# Reshaping a minibinder against a MazF family toxin

The starting design was a 94-residue minibinder that laid a sheet of strands and a flanking helix against its target, a MazF family toxin from a Companilactobacillus toxin-antitoxin system. All structures and binding effects described here were predicted by computer, with none measured in a laboratory.

Target sequence: MNRKTTKSDDILVLYVSFVDSNGGKKRPVLVVETTDDAFTFFSLTTQYDKKSDKIKKQYYKIKKWKKAGLLKQTYVDIGKIREISFKSKIDFYKIGELTIDDITGLSEFIEKFYQ

Starting binder: MKRKARSLGAYEKGDTLVVLLLLKIGDRVVRARGEYDLKTRIAYAYFVDRSGKRSLIKEISLYDLVSSDRWPGANERENAVLRRLAKALRRYFR

Folding the sequences together gives this model.
Amino acid sequence: MNRKTTKSDDILVLYVSFVDSNGGKKRPVLVVETTDDAFTFFSLTTQYDKKSDKIKKQYYKIKKWKKAGLLKQTYVDIGKIREISFKSKIDFYKIGELTIDDITGLSEFIEKFYQ
Amino acid sequence: MKRKARSLGAYEKGDTLVVLLLLKIGDRVVRARGEYDLKTRIAYAYFVDRSGKRSLIKEISLYDLVSSDRWPGANERENAVLRRLAKALRRYFR
Repeated sequence: MNRKTTKSDDILVLYVSFVDSNGGKKRPVLVVETTDDAFTFFSLTTQYDKKSDKIKKQYYKIKKWKKAGLLKQTYVDIGKIREISFKSKIDFYKIGELTIDDITGLSEFIEKFYQ
Repeated sequence: MKRKARSLGAYEKGDTLVVLLLLKIGDRVVRARGEYDLKTRIAYAYFVDRSGKRSLIKEISLYDLVSSDRWPGANERENAVLRRLAKALRRYFR
């Protein structure tokens, strides 16, 4: 896969190395926008129930997470947007993409949050 | 007071506030990007396809953007994007 095949609504896994070990941690993300130089994304998380009520309000519950390529109930953190340069040394690969149901649901969720 | 009111899908990159927008219009999801230049106070709105290609909707002052809900020459889809961008910028600077 070259860097130009990354598209909006793709679900990627980023490889984040642990500082104090030889291993790394896989972190799923939802691509929001791709530019020539980078892509922007929302973080995905399964850690919902221990978050504050304020943070929970910005977590969208993915409906069709299995069809999207995720292994368990996952939430989109729309409160934090991040960017990764295609020049970075961070490895990533695609595991799926949001279903149309969730693309629609996410857009409605974001619209309500902006009200 | 110092309030970092972050609009969801918004981030600063240099002197530009980038606002990423996802709208439902009818049965379609519309992807858009707003760029607000912090120095000139000019906003730019674009449609964006899945591969990141931008199509300019409008270049507009912050004042004109946040003072209306319809803009001359803009169709309904474009107005929807501009309304959402205006809302995001109002929240960011509140």

At the centre, binder Y11 and L20 covered a patch formed by target V32, E33, T40 and I81. Binder L22, K24 and V29 lay along the target helix spanning I103 to Y114, whose last tyrosine met binder R84, K87 and R91. Binder K13, R31, R33 and R50 paired with acidic target side chains.

Each mutant was compared with its parent, the best design up to that point. Substitutions always refer to the binder.

## Mutant 1

V29F+R31Y+R50N+R84F replaced a valine touching target I103 and three arginines that reached target D9, D10, E97 and E111, among others. The predicted effect was strongly negative, and no reliable binding pose emerged. Lost salt bridges may have contributed, as may the added aromatic bulk.

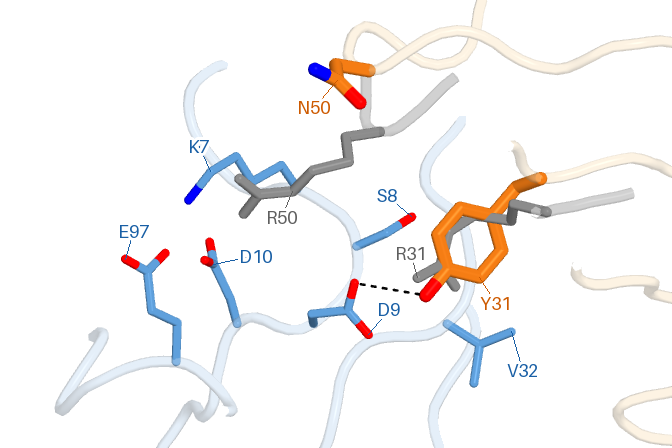
R50N and R31Y, with old side chains gray and new ones orange, beside target K7, S8, D9, D10, V32 and E97 in blue. The close-ups each come from a single predicted structure, whose polar contacts are dashed; the discussion ignores those that don't recur across predictions.

## Mutant 2

V29F+R31L+R50K+R91E revisited three of those positions and changed R91, which touched target F113 and Y114. Again the predicted effect was strongly negative, leaving the binder's placement uncertain. Keeping a positive charge at position 50 was not enough in this combination.

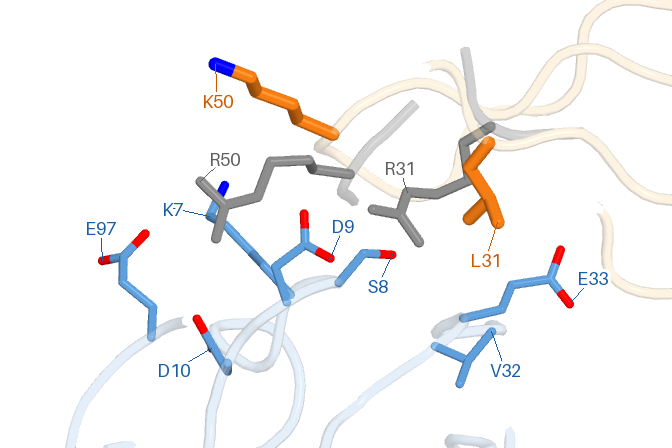
R50K and R31L, overlaid on the parent's pose, near target S8, D9, D10 and E97.

## Mutant 3

L22W+R50E enlarged a leucine resting on target L106 and S107 and reversed the charge facing target D10 and E97. The predicted effect was negative. No dependable pose was found, though charge repulsion and crowding by tryptophan are both plausible causes.

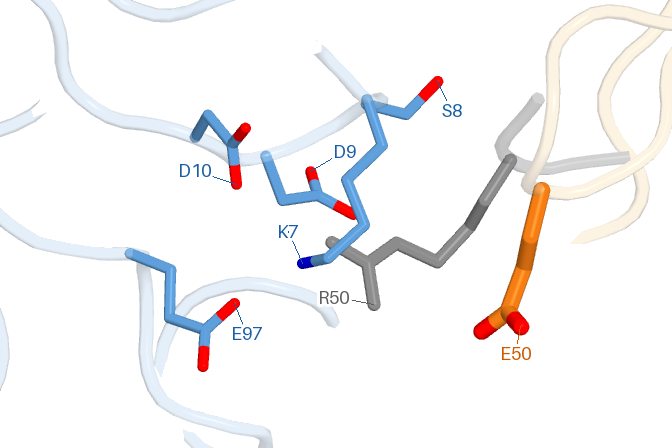
R50E beside target K7, S8, D9, D10 and E97.

## Mutant 4

K2R+L22M changed a lysine with no stable target contact and the leucine on target L106 and S107. Here the predicted effect was positive, and this mutant became the parent. M22 kept both contacts, while R2 stayed unengaged. Flexible methionine may fit the helix surface better, but the contacts do not explain the gain.

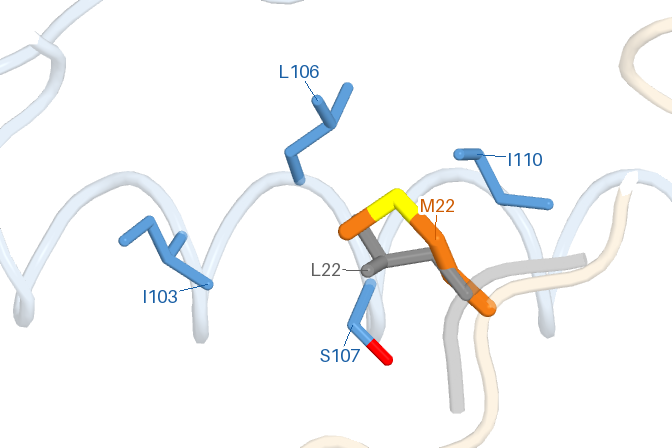
L22M against target I103, L106, S107 and I110.

## Mutant 5

K4Q+S7L+R50M+R84E altered the unengaged K4, a serine grazing target Y114, and arginines bridging to target D10, E97 and E111. The predicted effect was neutral, so the parent stayed. The pose shifted and those arginine bridges vanished, but binder L7 settled on target Y114 and binder R6 reached target S107 and E111. These new contacts may have offset the losses.

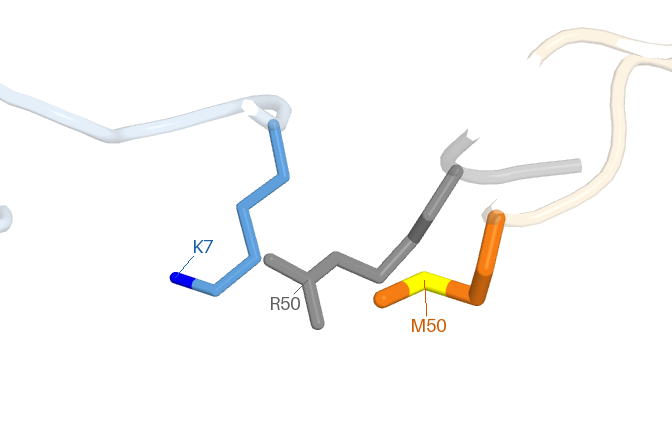
R50M near target K7, with the parent overlaid on the new pose.

## Mutant 6

In R6G+L20V+V29E+R50D, the outgoing residues respectively grazed target F113, covered the central patch, touched target I103 and S107, and bridged to target D10 and E97. A strongly negative predicted effect followed, with no trustworthy pose. A smaller central side chain and two poorly matched acids could each have hurt.

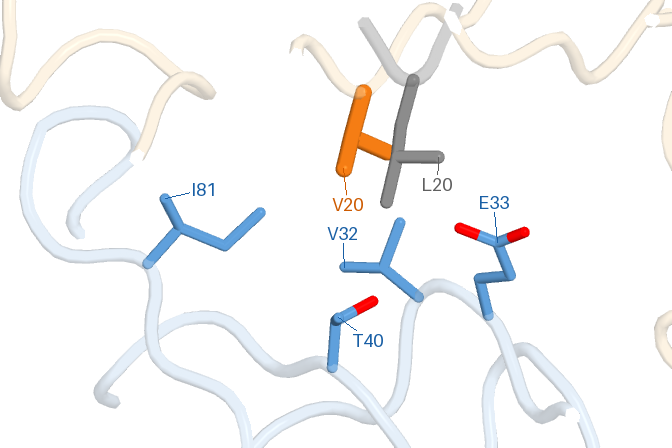
L20V against target V32, E33, T40 and I81.

## Mutant 7

Y11L+L20Y swapped the two central residues. Both had touched target T40 and I81, and Y11 also hydrogen-bonded to target E83. The predicted effect was strongly positive, making this the new parent. Y20 covered target V32, E33, T40 and I81, while L11 kept only target I81. The broad ring probably fills this patch better from position 20.

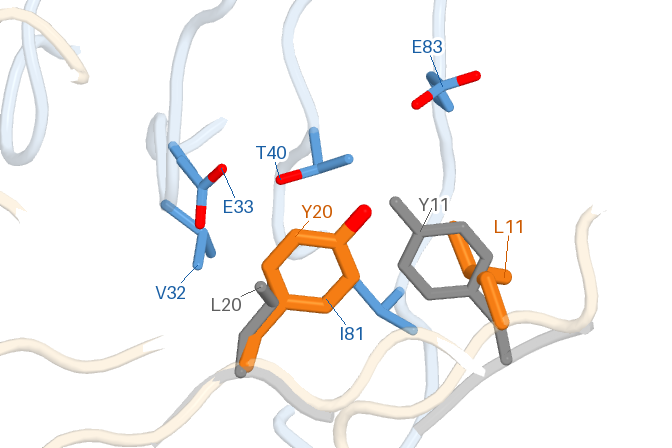
L20Y and Y11L against target V32, E33, T40, I81 and E83.

## Mutant 8

K4A+Y20L shortened an unengaged lysine and returned the tyrosine on the central patch to leucine. The predicted effect proved strongly negative. A4 merely brushed target I81, and L20 reached the same residues as the tyrosine, suggesting that how fully the patch is covered matters.

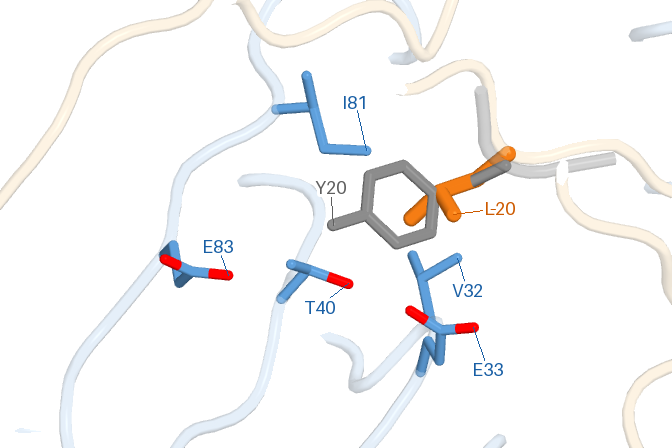
Y20L beside target V32, E33, T40, I81 and E83.

## Mutant 9

Y20L+R91Q paired the same central reversion with replacement of the arginine on target Y114. This time the predicted effect was negative. L20 retained the patch contacts, and Q91 both touched target Y114 and hydrogen-bonded to its backbone. The missing ring, shared with the previous mutant, was the likelier cause.

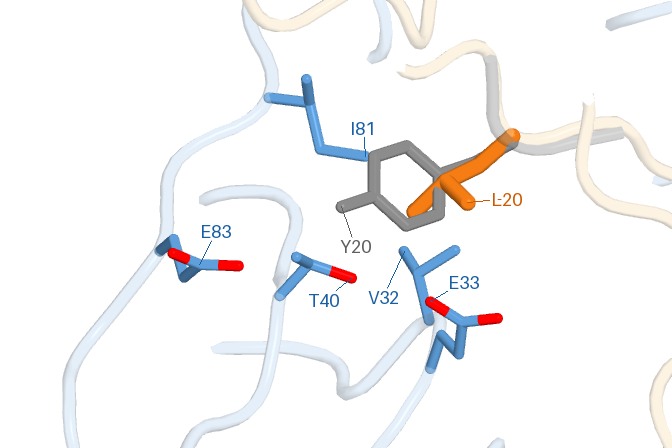
Y20L facing target V32, E33, T40, I81 and E83.

## Mutant 10

K4A+S7A+A43I+R91Q changed three residues lacking stable target contacts, plus the arginine on target Y114. With a positive predicted effect, all four substitutions passed into the parent. Q91 stayed on target Y114, binder R84 regained contact with that ring, and the other three positions remained unengaged. No single substitution can be credited, but K4A and R91Q now looked less likely to explain the preceding two setbacks.

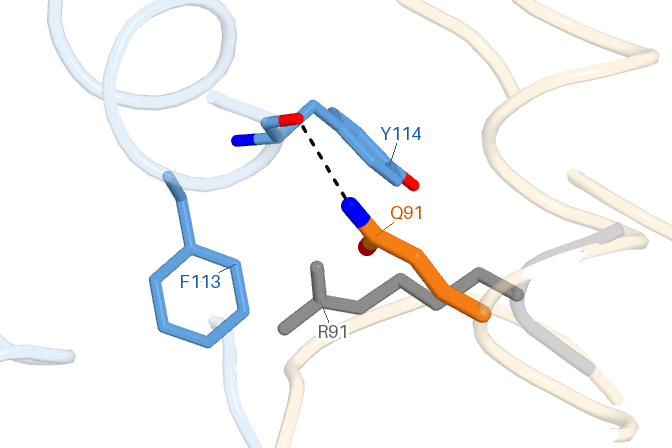
R91Q beside target F113 and Y114.

## Mutant 11

A7G+V29I+R33S+K87L altered an unengaged alanine, the valine on target I103 and S107, the arginine bridging to target E33, and the lysine on target Y114. The predicted effect was negative. I29 kept only target I103, S33 hardly reached target E33, and L87 made no lasting contact. Shortening the two basic side chains probably thinned the interface.

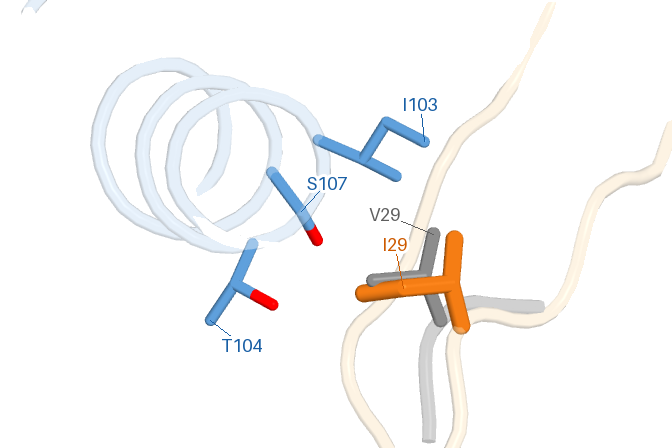
V29I against target I103, T104 and S107.

## Mutant 12

R33Q+K87Q neutralized those same partners of target E33 and Y114. The pair had a strongly negative predicted effect. Q33 offered a hydrogen bond in place of the salt bridge, and Q87 only skimmed target Y114. Charge or reach therefore seems important at one or both positions.

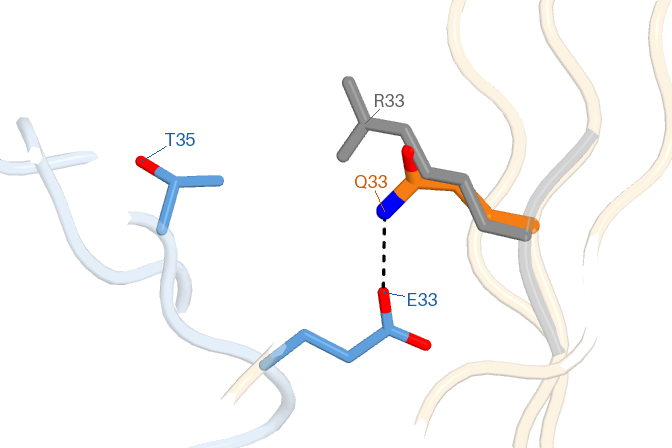
R33Q beside target E33 and T35.

## Mutant 13

L11Y+D49T replaced the leucine on target I81 and an aspartate grazing target S8. The predicted effect was strongly negative. T49 remained peripheral, but Y11 took up target T40 and I81 while binder Y20 lost both. The two rings apparently competed for one patch.

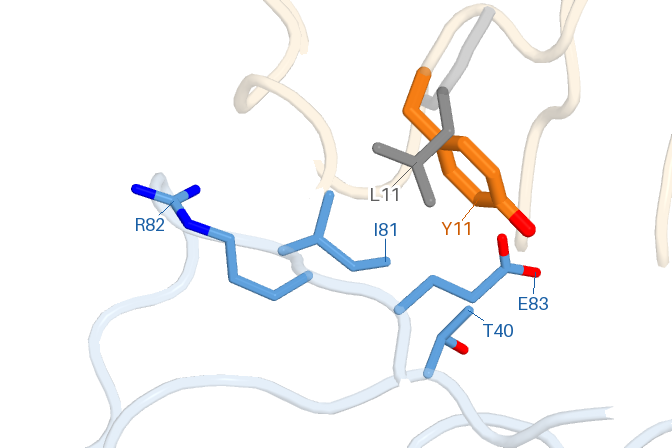
L11Y against target T40, I81, R82 and E83.

## Mutant 14

L11Y+Y20L reversed the central swap, exchanging the leucine on target I81 and the tyrosine spanning the patch. The reversal's predicted effect was negative. The original contacts returned, including the hydrogen bond from binder Y11 to target E83, which appears to be worth less than a ring at position 20.

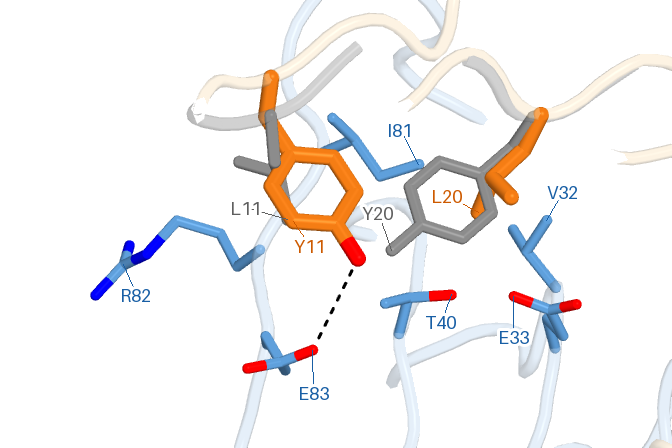
Y20L and L11Y against target V32, E33, T40, I81 and E83.

## Mutant 15

Y20L+S51D changed the central tyrosine and a loop serine lightly touching target K7 and T34. Once more the predicted effect was negative. D51 formed a salt bridge with target K7, but L20 fell short of target I81. The added charge pair probably could not repay the loss of central packing.

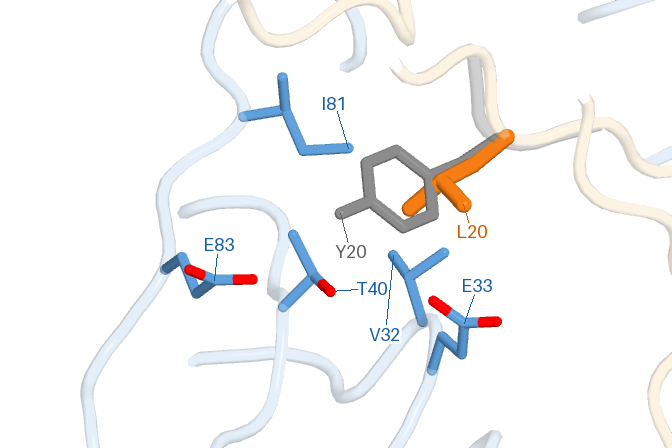
Y20L near target V32, E33, T40, I81 and E83.

## Mutant 16

L11Y+L38F replaced the leucine on target I81 and a loop leucine with no regular target partner. The predicted effect came out strongly negative. F38 stayed unengaged, while Y11 contacted target T40, I81 and E83. Binder Y20 again lost target T40 and I81, supporting the idea of competing rings.

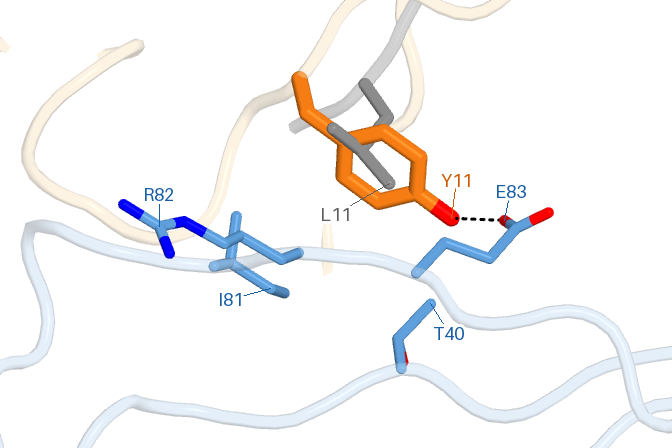
L11Y beside target T40, I81, R82 and E83.

## Mutant 17

A7S+K24R+R31K+K87R changed an unengaged alanine and three basic residues. K24 had touched target T104 and E108, R31 target S8 and D9, and K87 target Y114. The predicted effect was negative. R24 and K31 kept their salt bridges but lost some packing, and R87 left target Y114 to pair with target E111. Side-chain shape thus seems to matter alongside charge.

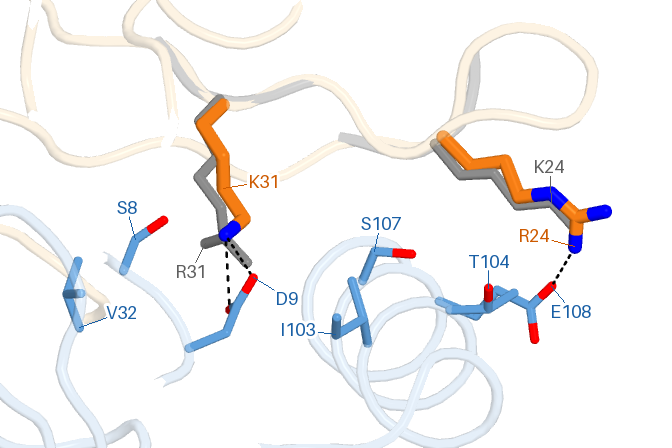
K24R and R31K near target S8, D9, T104 and E108.

## The final design and what the target wants

Mutant 10 was the best design overall, carrying K2R+K4A+S7A+Y11L+L20Y+L22M+A43I+R91Q. Relative to the start, the combined predicted effect was strongly positive.

Final binder: MRRAARALGALEKGDTLVVYLMLKIGDRVVRARGEYDLKTRIIYAYFVDRSGKRSLIKEISLYDLVSSDRWPGANERENAVLRRLAKALRQYFR

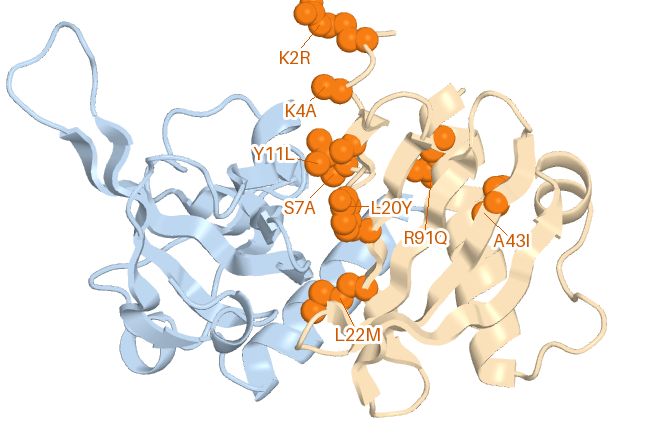
The final complex, with the target pale blue, the binder pale orange and side chains differing from the start as orange spheres.

Most clearly, the predictions favor tyrosine at binder position 20, covering target V32, E33, T40 and I81, with a smaller leucine beside it at position 11. Along the target helix, the favored design places nonpolar M22 and V29 near target I103 and S107, and surrounds target Y114 with binder R84, K87, A88 and Q91. The individual benefits of M22 and Q91 were never isolated.

Around this packing, the predictions favor long basic side chains facing target acids: binder K13 with target E83, K24 with target E108, R31 with target D9, R33 with target E33, and R50 with target D10 and E97. Replacing R50 was tolerated only when the pose shifted and other contacts formed.

The predictions argue against tyrosines at both 11 and 20, shrinking position 20, neutralizing positions 33 and 87 together, and assuming that lysine and arginine are interchangeable.